# Improving a Helical Minibinder One Change at a Time

The target is a DUF4258 domain-containing protein from Cupriavidus, and the binder is an 87-residue minibinder. Every structure and outcome described here was computed by a prediction model; nothing was measured at the bench.

Target sequence: MKIVISPAIAKKLVAKHGGIRDVEIRQAFANRVGQILVDDREEHASDPPTHWFCAKTDTGRMLKIVYVRRDDTIFLKTAYEPALPTVAFYRRMCLAGRS

Starting binder sequence: GEEEELEFESEEEFEEAYDELEFTIHLFKKFMKIEGGEELFTEEEIEEVRRLWRKIRRNKDSLSEEQRRKMREYYRFLVELYRRVEQ

Folding the sequences together gives this model.
């Protein structure tokens, strides 16, 4: 599966406070152990739907990854450090379901 | 630069912050409907979202009229949520 991060998105993510580099995003995809969820907010419905998950980089930095998928290609929409409530939700609901 | 009230380095960074605020409010609402759901969240976690709310509010000129109305609703909700978790 191919991961596409456009130059515009890559530039935005590196430039913000606490910037996020391409390698960190790819590490998060590689390190993912939790479920992938669909963003189910009514106002954010899209075609294709937006997916998200949380995972750590190799240094332990927690990232929320947001993307859409077309065929075999993932198109990154954004990535950022999630707020603590998002992390708490994900740890309880999306990792515990692996048992 | 056209914007001089920046708590955020770009319009995209502001939009992301606003989206995360909406997203976390959405999650809180889902879990307040579940028995024991408030135990998922601590006072510190709620305070982080209240800090995010304040940061966005300080840059309120970047919000649409609809977003400004939603900000007031989110404030009221966070006050209520905090009181429930504090108990």
């Amino acid at each position: 599966m191919k991961i596409v991060i456009s130059p515009a998105i890559a530039k935005k993510l590196v430039a913000k406070h606490g910037g996020i580099r391409d390698v960190e995003i790819r590490q998060a995809f590689a390190n993912r152990v939790g479920q992938i969820l669909v963003d189910d907010r009514e106002e954010h419905a899209s075609d294709p739907p937006t997916h998200w998950f949380c995972a750590k980089t190799d240094t332990g930095r927690m990232l929320k990854i947001v993307y859409v998928r077309r065929d075999d290609t993932i198109f990154l929409k954004t990535a950022y450090e999630p707020a603590l409530p998002t992390v708490a939700f994900y740890r309880r609901m999306c990792l515990a379901g692996r048992s | 630069g056209e914007e001089e009230e920046l708590e955020f380095e770009s319009e995209e960074e502001f939009e992301e912050a606003y989206d995360e605020l909406e997203f976390t409010i959405h999650l809180f609402k889902k879990f307040m409907k579940i028995e024991g759901g408030e135990e998922l969240f601590t006072e510190e976690e709620i305070e982080e979202v209240r800090r995010l709310w304040r940061k966005i509010r300080r840059n309120k000129d970047s919000l649409s009229e609809e977003q400004r109305r939603k900000m007031r609703e989110y404030y009221r909700f966070l006050v209520e949520l905090y009181r429930r978790v504090e108990q």

The site on the target combined three kinds of surface. Helical residues Leu84 to Met93 offered a largely greasy patch, with Lys12 on another helix. Strand residues Trp52, Lys64, Thr78 and Tyr80 lay in the middle, and loops added Lys16, His17, Asp39, Asp40, Arg41 and His44. The binder met this surface mainly with its first helix, helped by a loop and its second helix. Each design below was made from the running best and compared with it.

## 1. p.Glu13Gln

This change, on the binder's first helix, was predicted to be harmless, and the running best stayed as it was. Glu13 had only grazed the target's His17, and Gln13 made no steady contact at all. Removing a negative charge probably mattered little where so little contact existed.

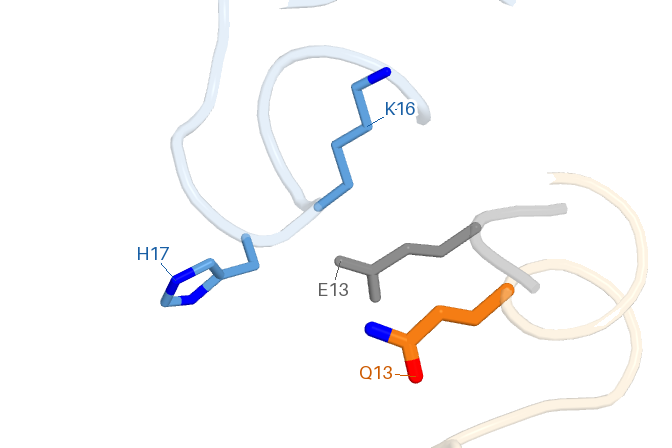
Close-up of p.Glu13Gln near target residues Lys16 and His17, with the old side chain in gray, the new one in orange and the target in blue. The close-ups each come from a single predicted structure, whose polar contacts are dashed; the text goes by what most predictions agree on, which may be fewer bonds.

## 2. p.Lys30Arg

Predicted affinity stayed level with this change further along helix 1, so Lys30 was kept. Lys30 had formed a salt bridge with the target's Asp40. Arg30 kept that salt bridge and also packed against the target's Phe89. Both side chains are positively charged, which likely explains why either suited the acidic partner.

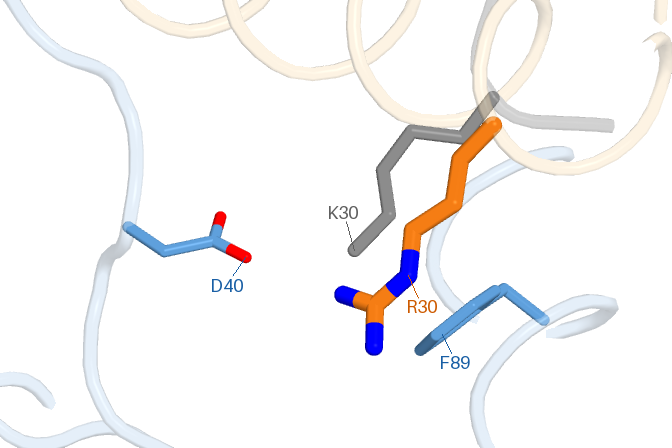
Close-up of p.Lys30Arg with target residues Asp40 and Phe89.

## 3. p.Glu20Gln

Swapping this helix 1 acid for its neutral counterpart was predicted to be harmless, and Glu20 was retained. Glu20 had been busy: a salt bridge with the target's Lys64, hydrogen bonds to Tyr80, Thr86 and the backbone of Ala83, and packing on Tyr80 and Ala83. Gln20 kept only the packing on Tyr80. The contacts alone do not explain why so large a loss cost nothing.

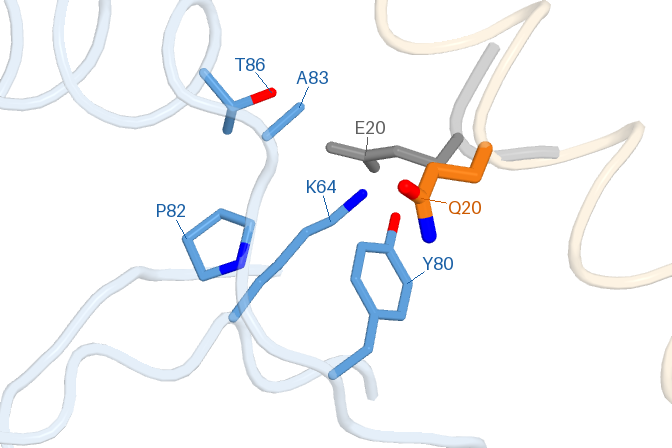
Close-up of p.Glu20Gln with target residues Lys64, Tyr80, Pro82, Ala83 and Thr86.

## 4. p.Glu20Leu with p.His26Gln

With these two helix 1 changes together, the design was expected to be a much weaker binder, and neither was kept. Glu20 had its polar network around the target's Lys64 and Tyr80, while His26 had hydrogen-bonded to Asp40 and packed on Arg41. The model could not place the new complex reliably, so no new contacts can be described. Leucine cannot replace the polar bonds of Glu20, which may have contributed, but the pair leaves the blame unassigned.

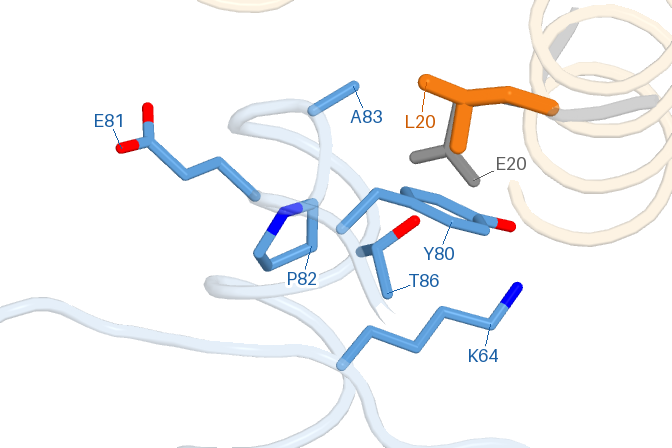
Close-up of p.Glu20Leu, laid onto the earlier design's pose, with target residues Lys64, Tyr80, Glu81, Pro82, Ala83 and Thr86.

## 5. p.Phe23Ala

Trimming this helix 1 aromatic to a methyl group was predicted to be harmless; Phe23 remained in the running best. Phe23 had packed on the target's Arg41, Trp52, Lys64 and Thr86, whereas Ala23 only brushed Arg41 and Lys64. Elsewhere, the binder's Glu20 packed on Thr86, Thr24 hydrogen-bonded to Thr86, and Phe28 packed on Phe89. These gains may have offset the lost aromatic surface.

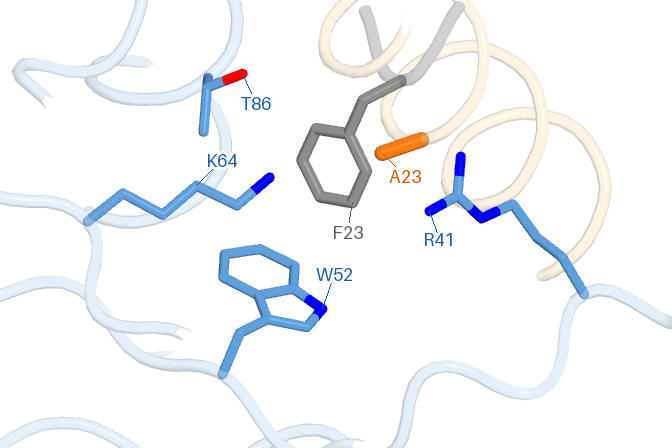
Close-up of p.Phe23Ala with target residues Arg41, Trp52, Lys64 and Thr86.

## 6. p.Phe23Thr

At the same position, threonine also left predicted affinity about unchanged, and Phe23 was again kept. The broad packing of Phe23 gave way to a single hydrogen bond from Thr23 to the target's Lys64. The binder's Glu9 newly packed on His17, and its Asp19 gained a salt bridge with Lys64. As with alanine, new contacts nearby may have made up for the lost packing.

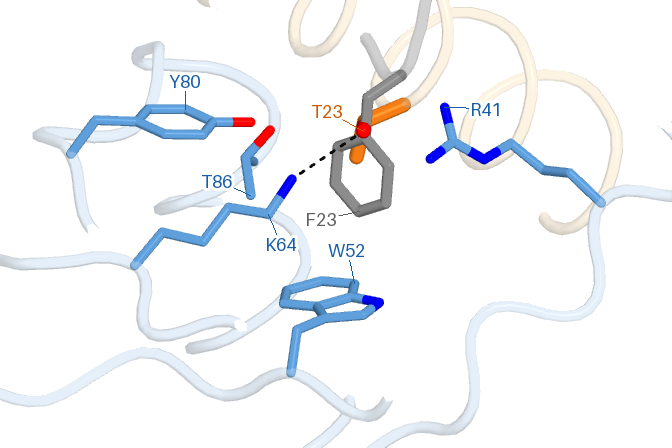
Close-up of p.Phe23Thr with target residues Arg41, Trp52, Lys64, Tyr80 and Thr86.

## 7. p.Leu40Tyr

This change in the loop between the first two helices was predicted to be harmless, and Leu40 stayed. Leu40 had packed on the target's Arg92, and Tyr40 did the same. Both side chains are large enough to cover part of the arginine, which probably accounts for the even result.

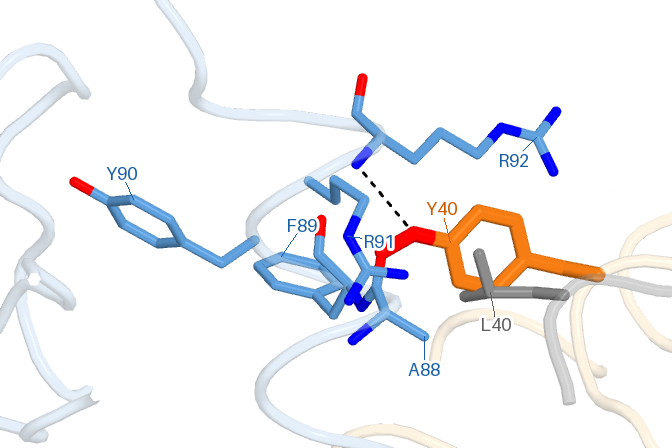
Close-up of p.Leu40Tyr with target residues Ala88, Phe89, Tyr90, Arg91 and Arg92.

## 8. p.Phe23Ile with p.His26Glu

Made together on helix 1, these changes were predicted to be harmful, and both were dropped. Phe23 had packed across Arg41, Trp52, Lys64 and Thr86 of the target; His26 had hydrogen-bonded to Asp40 and packed on Arg41. The new pose was too uncertain to read. Glu26 would bring a negative charge towards the acidic Asp40, a possible cause, though the two changes were not separated.

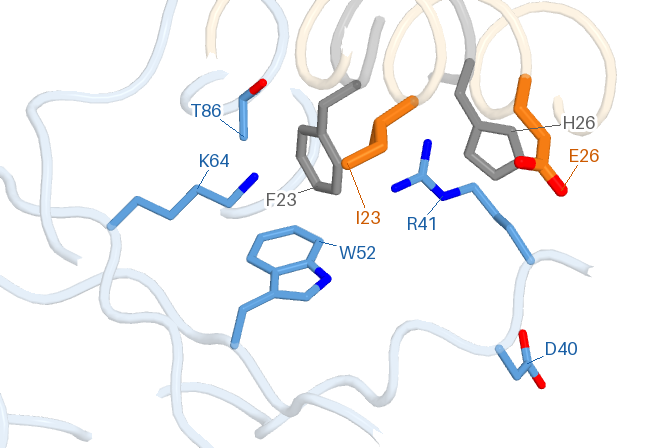
Close-up of p.Phe23Ile and p.His26Glu with target residues Asp40, Arg41, Trp52, Lys64 and Thr86.

## 9. p.Glu16Asp

This helix 1 change was expected to give a stronger binder, and Asp16 was carried forward in a new running best. Glu16 had formed a salt bridge with the target's Lys16 and packed on Tyr80. Asp16 kept both contacts and added packing on Lys16. The shorter acid preserved the charge match, but so small a difference in contacts only partly explains the gain.

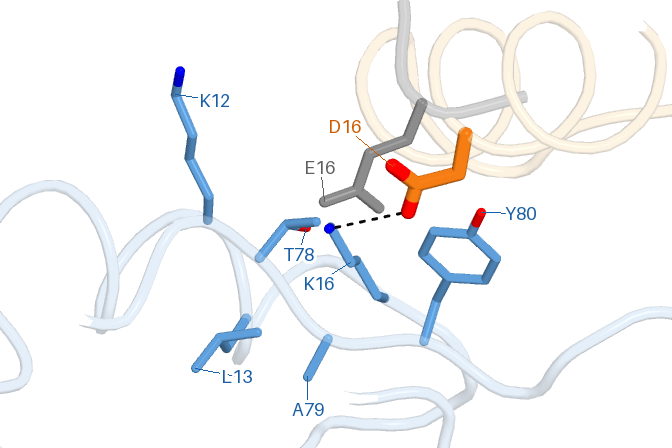
Close-up of p.Glu16Asp with target residues Lys12, Leu13, Lys16, Thr78, Ala79 and Tyr80.

## 10. p.Asp16Tyr with p.Glu20Trp

Predicted affinity decreased sharply when these two helix 1 acids became aromatic together, so the running best was unchanged. Asp16 had paired with the target's Lys16, and Glu20 with its Lys64, alongside hydrogen bonds to Tyr80, Thr86 and Ala83. No trustworthy pose emerged for the new pair. Losing two negative charges beside lysines may have hurt, but the share of each change is unknown.

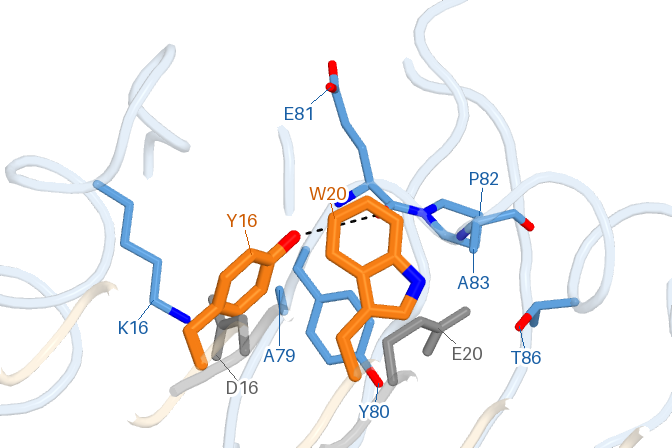
Close-up of p.Asp16Tyr and p.Glu20Trp with target residues Lys16, Ala79, Tyr80, Glu81, Pro82, Ala83 and Thr86.

## 11. p.Glu48Leu

On the binder's second helix, this change was predicted to be harmful, and Glu48 was kept. Glu48 had packed on the target's Leu84; Leu48 packed on both Leu84 and Pro85. Despite that extra greasy contact, the binder's Glu13 lost packing on Lys16, Phe23 on Thr86 and Phe28 on Pro85. The loss of a polar group at this spot may also have counted.

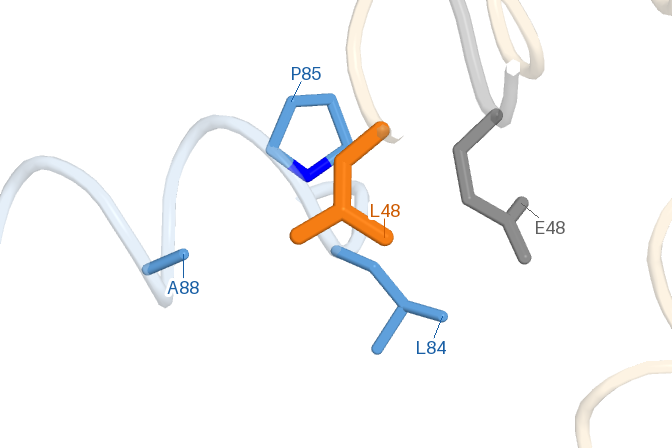
Close-up of p.Glu48Leu with target residues Leu84, Pro85 and Ala88.

## 12. p.Glu20Asp with p.Thr42Tyr

Combining a helix 1 change with one in the following loop was expected to give a weaker binder, and neither was adopted. Asp20 kept the packing on the target's Tyr80 and Ala83 and the hydrogen bond to Ala83's backbone, but lost the salt bridge with Lys64 and the hydrogen bonds to Tyr80 and Thr86. Residue 42 only skimmed Arg92 before and after. The shorter acid may reach fewer partners, though the pairing leaves this unproven.

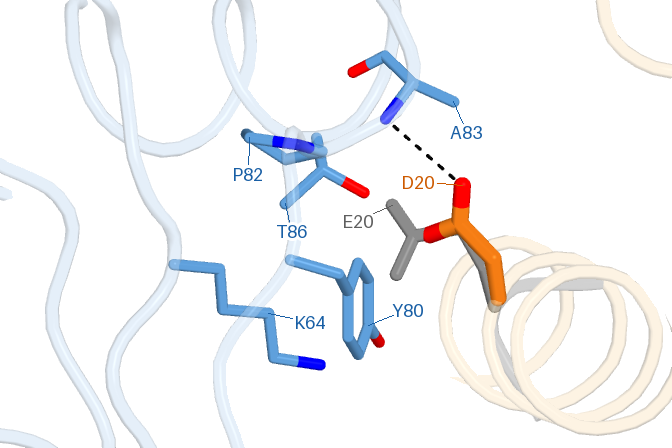
Close-up of p.Glu20Asp with target residues Lys64, Tyr80, Pro82, Ala83 and Thr86.

## 13. p.Asp19Trp

This bulky replacement on helix 1 was predicted to be harmless, and Asp19 remained. Asp19 had held the target's Arg41 through a salt bridge and a hydrogen bond from its own backbone. Trp19 instead packed on Arg41, His44 and Tyr80. Broad aromatic packing may have compensated for the lost charge pairing.

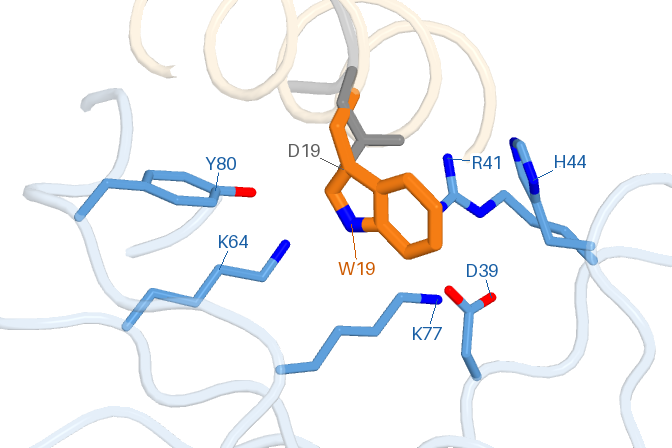
Close-up of p.Asp19Trp with target residues Asp39, Arg41, His44, Lys64, Lys77 and Tyr80.

## 14. p.Glu48Asp

Predicted affinity increased greatly with this change on helix 2, and Asp48 joined the running best. Glu48 had only packed on the target's Leu84; Asp48 kept that packing and added a hydrogen bond to Leu84's backbone. At the far end of the interface, the binder's Glu7 and Glu13 gained hydrogen bonds to His17. A short polar side chain seems to suit this spot, consistent with the poorer result for leucine.

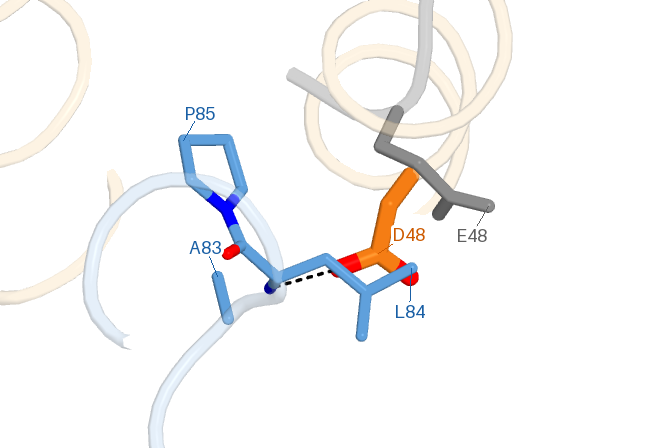
Close-up of p.Glu48Asp with target residues Ala83, Leu84 and Pro85.

## 15. p.Glu9Tyr with p.Glu45Gly

These two changes, one in the loop before helix 1 and one on helix 2, were together expected to give a stronger binder, and both were carried forward. Tyr9 kept the packing on the target's Lys16 and His17 and the hydrogen bond to His17. Gly45 merely touched Pro85, where Glu45 had packed on Leu84 and Pro85. Elsewhere, Phe23 gained packing on Asp39 and Lys64. The contacts do not show which change helped.

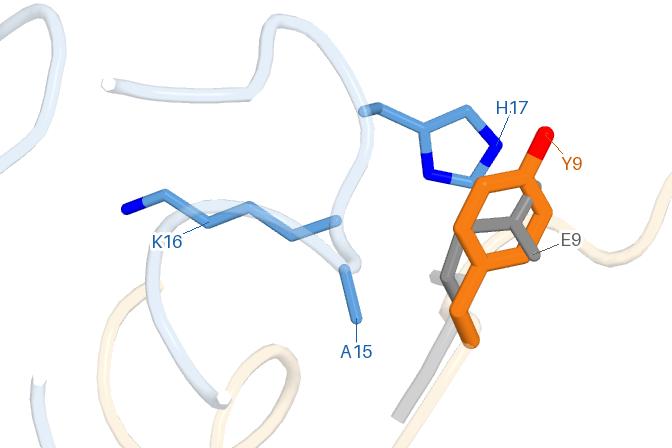
Close-up of p.Glu9Tyr with target residues Ala15, Lys16 and His17.

## 16. p.Glu13Ser with p.Phe31Tyr

Paired on helix 1, these changes were predicted to be harmful, and the running best stood. Glu13 had packed on the target's Lys16 and His17 and hydrogen-bonded to His17; Ser13 kept only the packing on Lys16. Tyr31 held on to Phe89 and Met93 but lost Arg92. The binder's Leu6 and Glu7 also lost backbone hydrogen bonds to His17. Serine's small, uncharged side chain may have loosened this end, but the changes were not tested apart.

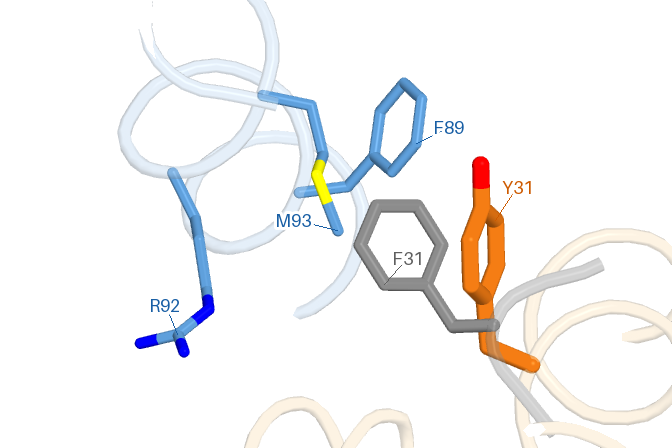
Close-up of p.Phe31Tyr with target residues Phe89, Arg92 and Met93.

## The overall best

The overall best was the design from section 15, carrying p.Glu9Tyr, p.Glu16Asp, p.Glu45Gly and p.Glu48Asp. It was expected to be a much stronger binder than the starting design.

Final binder sequence: GEEEELEFYSEEEFEDAYDELEFTIHLFKKFMKIEGGEELFTEEGIEDVRRLWRKIRRNKDSLSEEQRRKMREYYRFLVELYRRVEQ

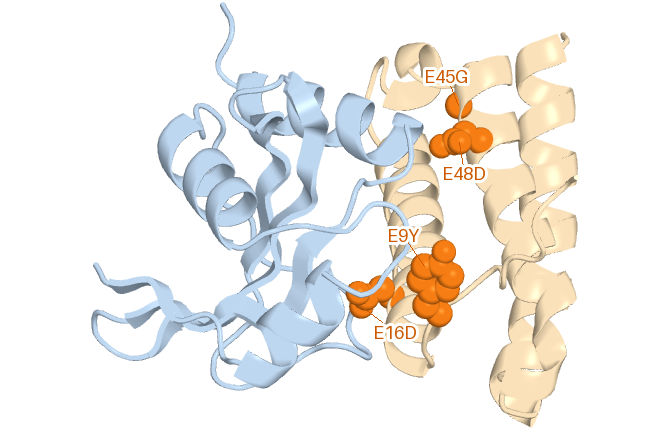
The whole final complex, with the target in pale blue, the binder in pale orange and the side chains that differ from the start as orange spheres.

## What this target wants from a binder

The predictions favored acids facing the target's basic residues. Aspartate was preferred to glutamate at binder position 16, near Lys12 and Lys16. At position 20, near Lys64, glutamate or glutamine was tolerated; leucine, tryptophan and aspartate appeared only in harmful pairs, so their own effects remain open.

Position 48 gave the clearest lesson: a short acid beside the target's Leu84 was favored, and leucine was best avoided. Against the greasy patch around Phe89, the final design used Leu27, Phe28, Phe31, Leu40 and Phe41. Tyrosine was tolerated at 40, while its effect at 31 was never isolated.

Position 23 was forgiving, accepting alanine or threonine in place of phenylalanine. Tryptophan at 19 and arginine at 30 were also tolerated. Histidine at 26, beside Asp40 and Arg41, is the cautious choice, since both replacements came in harmful pairs.

Near His17, tyrosine at 9 is worth keeping together with glycine at 45, as only the pair was tested. Glutamate at 13 is sensible too: glutamine was harmless in the starting design, but serine appeared only in a harmful pair.